# Side-chain swaps in a minibinder against a YlbF family regulator

The surface this binder covers is built mainly from helices, with hydrophobic and aromatic side chains lying among charged and polar ones. It belongs to a YlbF family regulator from Verrucomicrobiae, and the sequence shown may be one domain of that protein.

Target sequence: MTTTLETSIRAKTRDLCESILQQPEFGELRLKIDQFLVNDAARQQYQELTEQGEYLHHKQHQGVQLTKEEVEGFEKKREAFMKNPVARGFMDAQDQAFQMRDIVAKYVSKTFELGRVPTEEDLGEGGCGEGCGCH

Starting binder, 65 residues: MSEELRDFFKNDDPSESVLEKLVDIAEENDENLIEVLIILMIFFEDPETFSRFVLKLLEIYERRE

Computed backbone of the complex, before any changes:
Amino acid sequence: MTTTLETSIRAKTRDLCESILQQPEFGELRLKIDQFLVNDAARQQYQELTEQGEYLHHKQHQGVQLTKEEVEGFEKKREAFMKNPVARGFMDAQDQAFQMRDIVAKYVSKTFELGRVPTEEDLGEGGCGEGCGCH
Amino acid sequence: MSEELRDFFKNDDPSESVLEKLVDIAEENDENLIEVLIILMIFFEDPETFSRFVLKLLEIYERRE
Repeated sequence: MTTTLETSIRAKTRDLCESILQQPEFGELRLKIDQFLVNDAARQQYQELTEQGEYLHHKQHQGVQLTKEEVEGFEKKREAFMKNPVARGFMDAQDQAFQMRDIVAKYVSKTFELGRVPTEEDLGEGGCGEGCGCH
Repeated sequence: MSEELRDFFKNDDPSESVLEKLVDIAEENDENLIEVLIILMIFFEDPETFSRFVLKLLEIYERRE
């Protein structure tokens, strides 16, 4: 028999959020984001790359052929961005956040699907598993 | 958020009104830009859509500062 507090979805969800915040991986994620936000060069590279990508994507959507110079210029900016360790850290933070999301989403979706709490076997359909290194 | 909303964002520029509401909610809860970005990272796994939202979010914060 569980208490009303233990069956409260709101209370349990807050506990889950606290556990996420206490994971070492979450601390690294926050550090990578903070380092990005305070690094003018990395933010400028990100802005320029994203704006150029949107411009080129818009041209393709309009049926306009991209020039060799445009393609090479974009690839050069993308390469420089990925070589910046602060920028790479920001992209790694996104991957880490998504992996945490996937674990939570899988447990919830399997619970609804099965009508019971999933076992490790129930969760073995891929994504972040035993060989993935998640917490 | 549903697959339909995700398709909406992929077909157009990120909705500024949605991002303004997210910032309002964050400020009401004393959350900062880092928390909003984490939410965007989790919510939008597609890097192209995420990048567009990040730029719009940064523009909104700069206007409010």

All structures and outcomes here are computed predictions, and none comes from an experiment. Every swap is made in the binder, and each variant is built from and compared with the current lead, the best design up to that point.

## L55V

What happens when L55, in the binder's fourth helix, is shortened to valine?

Prediction: The modelled interface improves greatly, and this variant becomes the current lead. Valine packs against the target's Y46, Q47 and T50, just as leucine did. Nearby, binder S51 gains a hydrogen bond to target T50, while binder R52 loses its salt bridge to target E54. The smaller side chain may let the helix settle more comfortably.

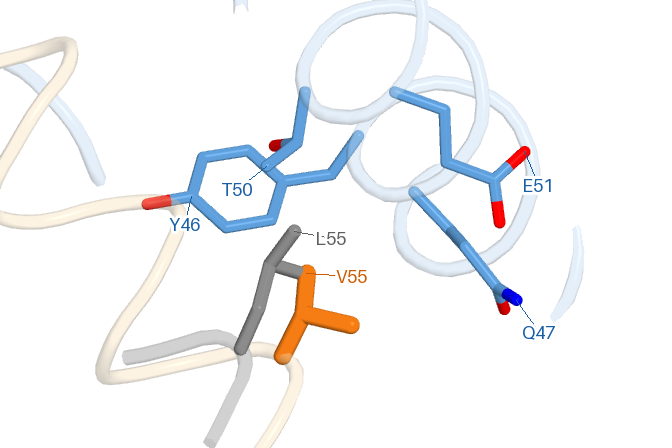
L55V beside target Y46, Q47, T50 and E51, with the old side chain in gray, the new one in orange and target residues in blue. Each close-up shows one of several predicted models, with close polar atoms joined by dashes; the description keeps to bonds found in a majority of the models.

## V55Y

How does tyrosine fare at the same position?

Prediction: The modelled interface deteriorates sharply, so valine stays. Tyrosine keeps the target's Q47 and T50 and hydrogen-bonds to E51, but loses Y46. The pose shifts, and binder S51 moves its hydrogen bond from target T50 to Y46. With valine ahead of both leucine and tyrosine, this spot appears to suit a compact side chain.

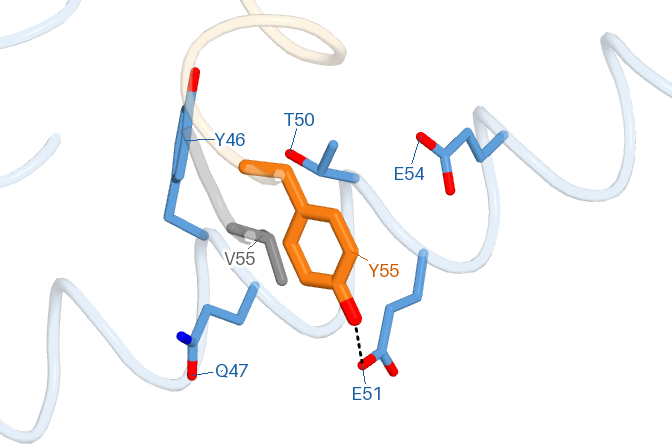
V55Y with target Y46, Q47, T50, E51 and E54.

## I42M and F50R

What follows from I42M in the binder's third helix together with F50R in the fourth?

Prediction: A large deterioration of the modelled interface rules out the pair. Methionine retains isoleucine's packing on target A97 and R101. Arginine gains a hydrogen bond to target Q94 and a salt bridge to D95, but gives up phenylalanine's contact with F90. Binder L37 also loses target I33, and binder M41 loses A93 and A97. The polar gains probably cannot replace this hydrophobic packing, though either swap could be responsible.

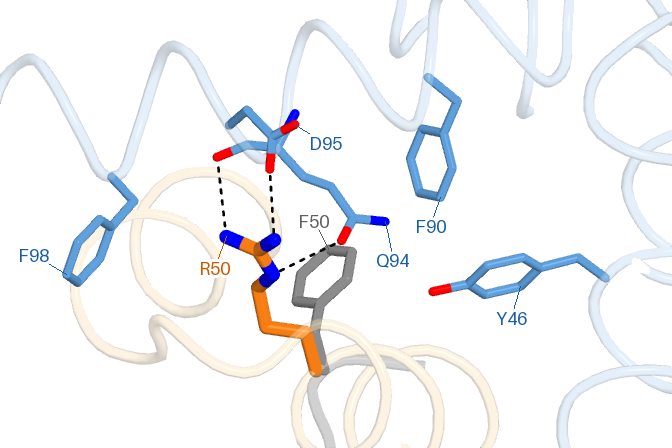
F50R with target Y46, F90, Q94, D95 and F98.

## S51D and R52L

What if two neighbors in the fourth helix change together, through S51D and R52L?

Prediction: The modelled interface deteriorates severely, and no reliable pose emerges. In the current lead, serine touches target Y46 and hydrogen-bonds to T50, while arginine lies against T50 and E54. Aspartate may fit poorly in serine's small space, and leucine removes a positive charge beside an acidic residue. Their effects cannot be separated here.

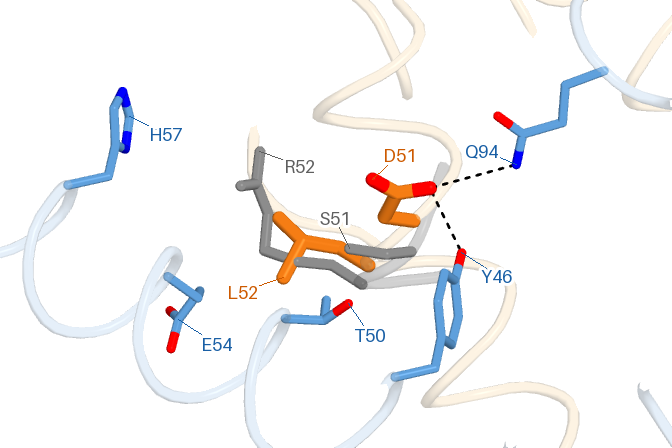
S51D and R52L with target Y46, T50, E54, H57 and Q94.

## I38F

How does the third helix respond when I38 becomes phenylalanine?

Prediction: This swap makes the modelled interface deteriorate heavily, leaving the binder without a dependable placement. Isoleucine packs against the target's L29 and I33. Phenylalanine is also hydrophobic, so its greater bulk and flat, rigid shape are the likelier problem.

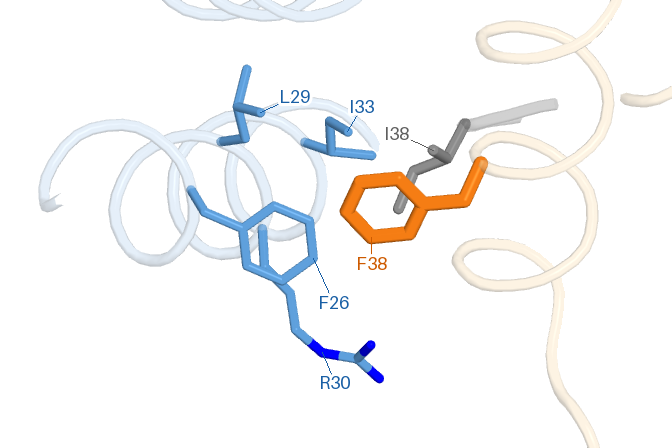
I38F with target F26, L29, R30 and I33.

## M41Q

What does glutamine do in place of M41, also in the third helix?

Prediction: The modelled interface deteriorates greatly, with no trustworthy pose. Methionine reaches the target's I33, F90, A93, Q94 and A97, a mostly nonpolar pocket. Glutamine is similar in length, but its amide would probably shed water there without finding enough hydrogen-bond partners.

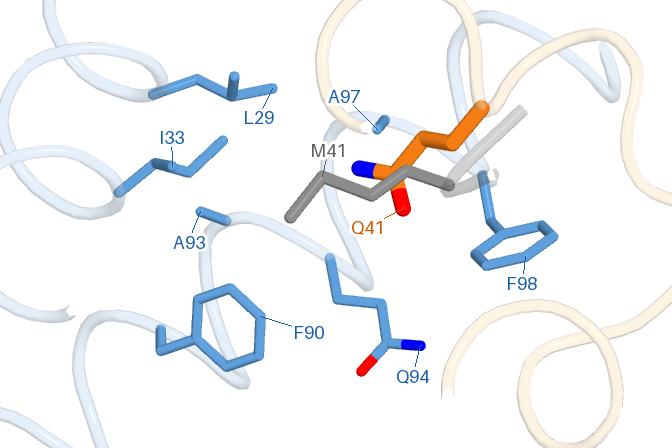
M41Q with target I33, F90, A93, Q94 and A97.

## E35Q and M41K

What comes of pairing E35Q with M41K along the third helix?

Prediction: Again the modelled interface deteriorates steeply, and the binder's position is uncertain. E35Q removes the charge that formed a salt bridge with target R30, while M41K brings a charge to the nonpolar pocket. Lysine's burial is a plausible cause, given the glutamine result at position 41, but E35Q may contribute.

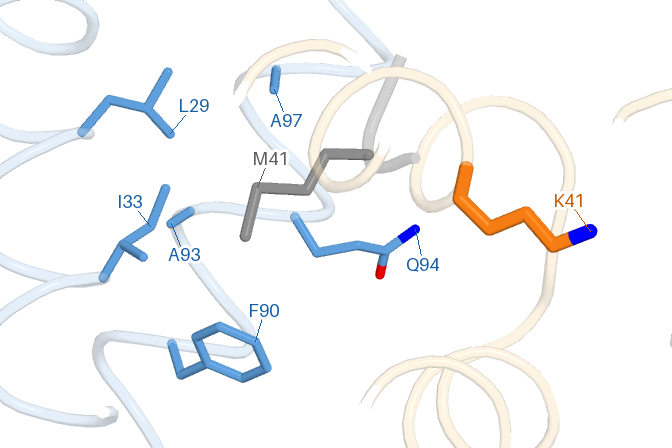
M41K, laid onto the earlier design's pose, with target I33, F90, A93, Q94 and A97.

## F43K and E45M

What is the effect of F43K in the third helix with E45M in the following loop?

Prediction: The result is a major deterioration of the modelled interface. Phenylalanine only grazes target F98, and lysine only grazes R101. Methionine keeps glutamate's packing on target F98, but the backbone hydrogen bond to Q94 disappears. Binder I42 loses target A97 while gaining a backbone hydrogen bond to R101, and binder L58 picks up target R43. These mixed changes do not clearly explain so large a drop.

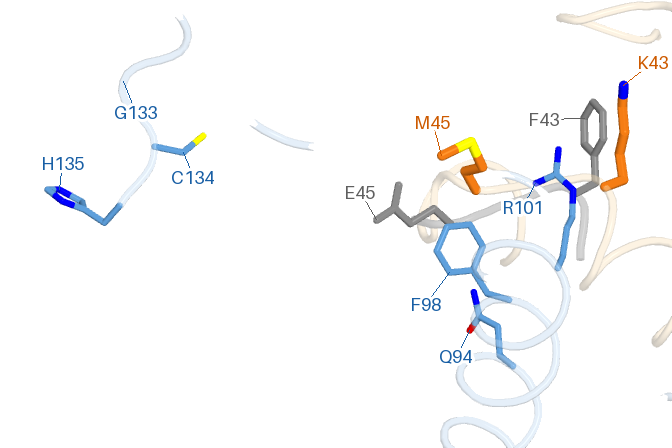
F43K and E45M with target Q94, F98 and R101.

## E35D and E48F

How does the binder fare with E35D in the third helix and E48F in the fourth?

Prediction: The modelled interface improves, and both swaps join L55V in the current lead. Aspartate preserves the salt bridge to target R30. Where glutamate hardly reached target F74, phenylalanine packs on G53, E54 and H57, plausibly because glycine leaves room for a ring. Binder I38 also gains target R30, and binder R52 recovers its salt bridge to E54. The new aromatic packing is an appealing explanation, but neither swap is tested alone.

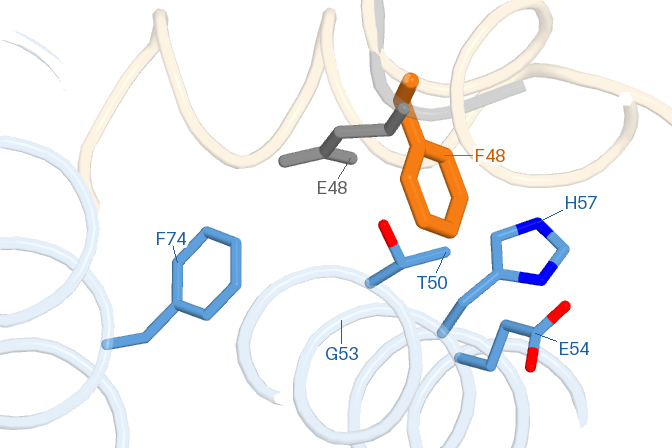
E48F with target T50, G53, E54, H57 and F74.

## F50R and E65Q

What happens when F50R is combined with E65Q at the binder's C-terminus?

Prediction: The modelled interface deteriorates, and the current lead stands. Position 65 makes no lasting target contact with either side chain. Arginine trades packing on target F90 and Q94 for F98 and a salt bridge to D95. Binder L37 loses target I33, M41 loses A93, and the F44 backbone loses its hydrogen bond to Q94. Both F50R variants shed similar packing, which suggests that phenylalanine helps seat this region.

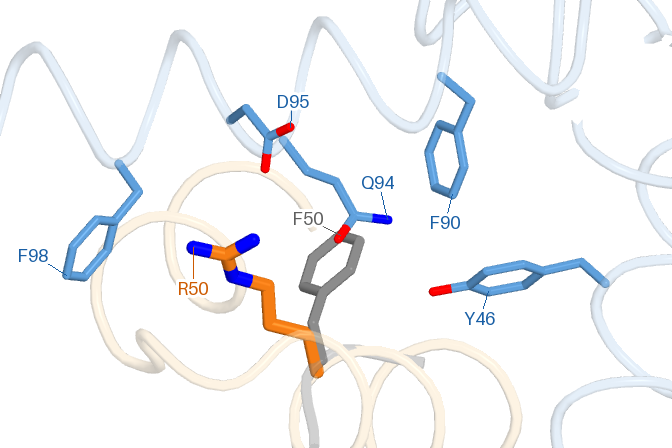
F50R with target Y46, F90, Q94, D95 and F98.

## R52K and E59K

What do two lysines, R52K and E59K, do in the fourth helix?

Prediction: The modelled interface is essentially unchanged, and neither swap is kept. K52 still touches target E54 but lacks arginine's salt bridge. K59 forms one with target E51, where glutamate had no stable contact. The two changes could cancel, or each could matter little.

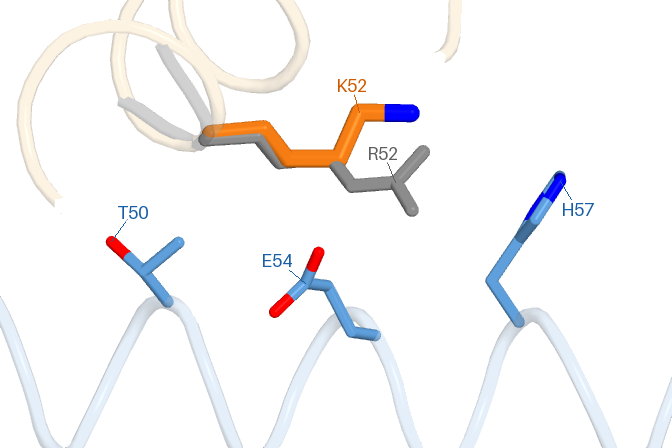
R52K with target T50, E54 and H57.

## E59K

What does E59K do by itself?

Prediction: The modelled interface holds about level, so E59 remains. Lysine again pairs with target E51, while binder V54 loses contact with target F90. The salt bridge brings no net benefit, perhaps because water competes well for charges at the edge of an interface.

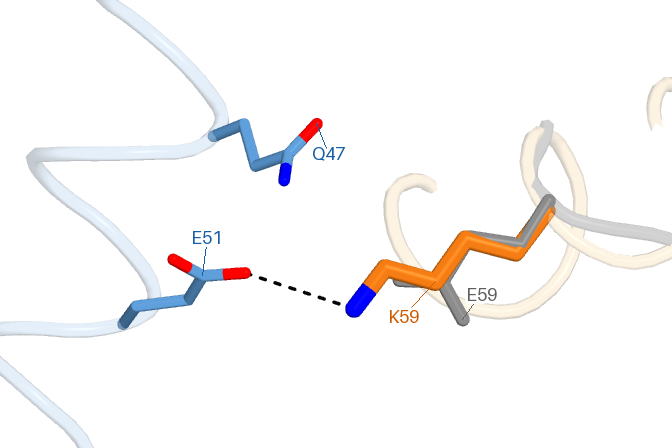
E59K with target Q47 and E51.

## I34S and I42F

What if the third helix carries both I34S and I42F?

Prediction: Together they make the modelled interface deteriorate sharply. Serine replaces isoleucine's packing on target R30, I33 and D34 with a hydrogen bond to D34. Phenylalanine keeps target A97 and R101 and reaches F26, but the backbone hydrogen bond to R101 is lost. Binder V54 also loses target F90. Reduced packing at 34 and crowding at 42 could both contribute.

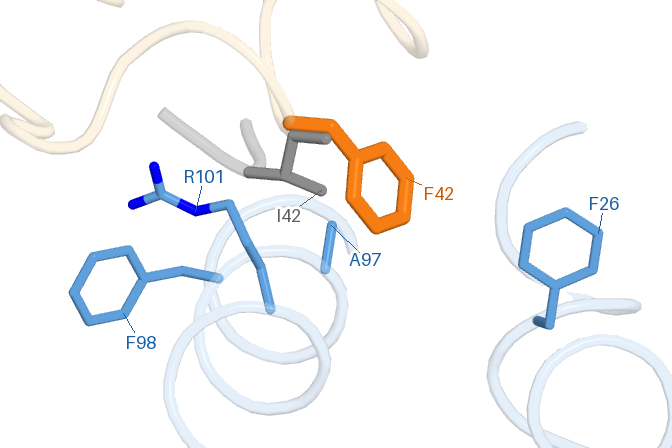
I42F with target F26, A97, F98 and R101.

## I34S

How does I34S behave alone?

Prediction: The modelled interface deteriorates, though less than with the pair. Serine touches target R30 and hydrogen-bonds to D34, but no longer covers I33, and binder V54 again loses target F90. The hydrogen bond seems a poor exchange for isoleucine's nonpolar surface. The milder drop also suggests that I42F added a cost of its own.

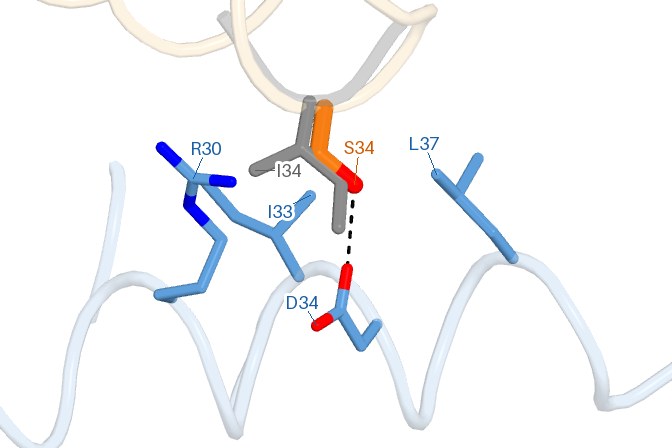
I34S with target R30, I33, D34 and L37.

## F43I and R52K

What results from F43I in the third helix alongside R52K in the fourth?

Prediction: No real change appears in the modelled interface, and the current lead is retained. F43 has no persistent target contact in this lead, and isoleucine merely brushes target F98 and R101. Lysine stays against target E54 without the salt bridge. Position 43 apparently does not need an aromatic ring.

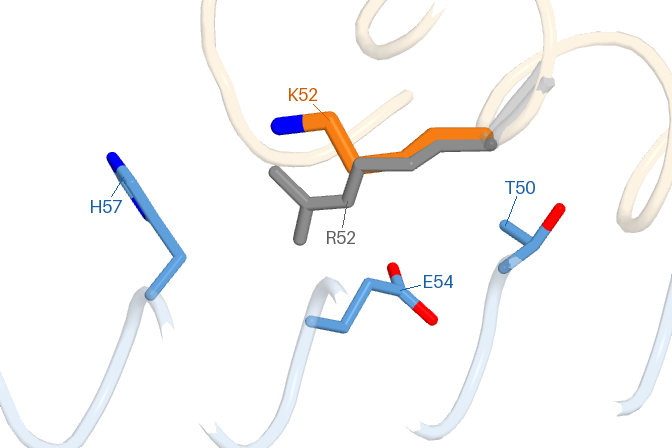
R52K with target T50, E54 and H57.

## I42F and V54L

What happens with larger hydrophobic residues in both helices, I42F and V54L?

Prediction: The modelled interface deteriorates by a wide margin. Leucine keeps valine's contacts with target Y46 and F90. Phenylalanine holds target R101, including the backbone hydrogen bond, but loses A97. Binder M41 loses target A93, the F44 backbone loses Q94, and binder E45 exchanges packing on F98 for a salt bridge to R101. Extra bulk may disturb the fit around the pocket, although V54L's share is unknown.

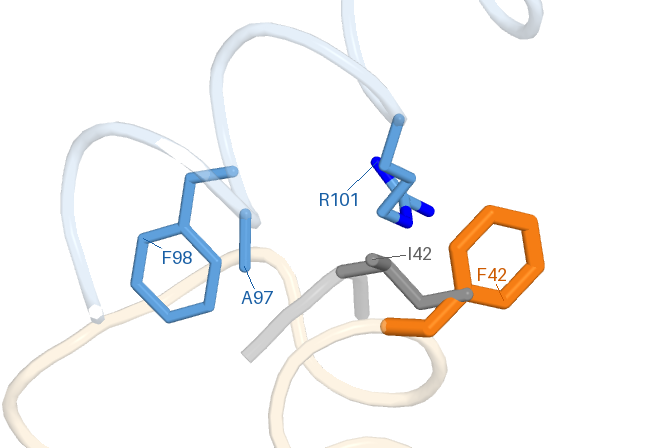
I42F with target A97, F98 and R101.

## R52K

What is the effect of R52K on its own?

Prediction: The modelled interface stays much the same, and arginine is kept. Lysine preserves the packing on target E54 and drops the salt bridge. As in both pairings that included R52K, that bridge appears dispensable.

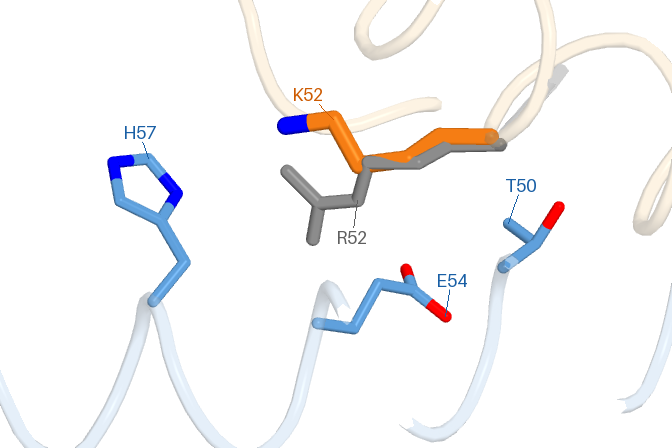
R52K with target T50, E54 and H57.

## F44M

What does methionine do in place of F44, in the loop between the third and fourth helices?

Prediction: The modelled interface neither improves nor deteriorates appreciably, so F44 stays. Both residues hydrogen-bond to target Q94 through the backbone, which probably explains why the side chain can change.

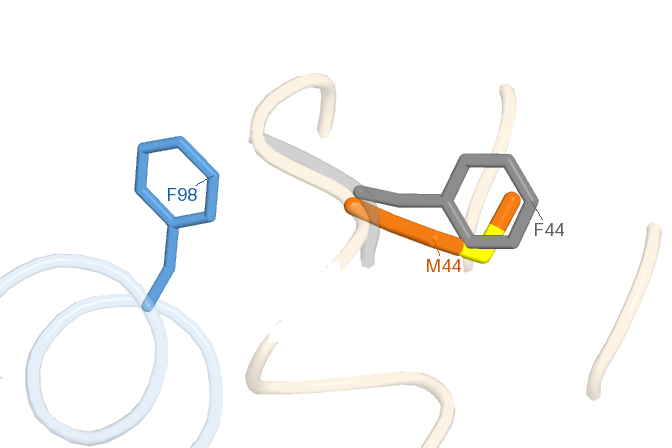
F44M beside target F98.

## What this target wants from a binder

The best design carries L55V, E35D and E48F, and its modelled interface is confidently placed and greatly improved over the start.

Final binder: MSEELRDFFKNDDPSESVLEKLVDIAEENDENLIDVLIILMIFFEDPFTFSRFVVKLLEIYERRE

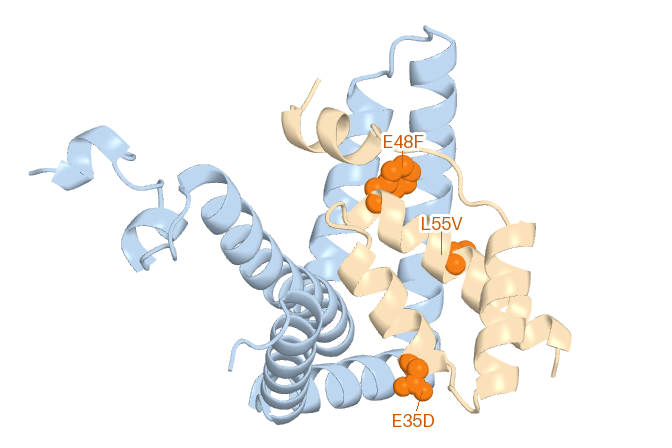
The whole final complex, with the target in pale blue, the binder in pale orange and side chains that differ from the start as orange spheres.

The predictions favor well-fitted hydrophobic side chains along the binder's third helix. M41 fills the pocket formed by target I33, F90, A93, Q94 and A97. Binder I34 and I38 cover target R30 and I33, and binder I42 lies against A97 and R101.

In the fourth helix, they favor a compact valine at 55 against target Y46, Q47 and T50, with S51 hydrogen-bonding to T50 and F50 resting on target F90. F48, over target G53 and H57, is favored together with D35, which keeps an acidic partner for target R30. Binder L5, F8 and F9 add packing around target H57 and F74, though no swap tests them.

The predictions argue against polar residues at 34 and 41 and large rings at 38 and 55. On the evidence of paired swaps, they also disfavor phenylalanine at 42 and arginine at 50. Conservative swaps at 43, 44 and 52 are tolerated, and an added salt bridge at 59 gains nothing. For predicted binding, preserving snug nonpolar packing appears to matter more than adding polar contacts.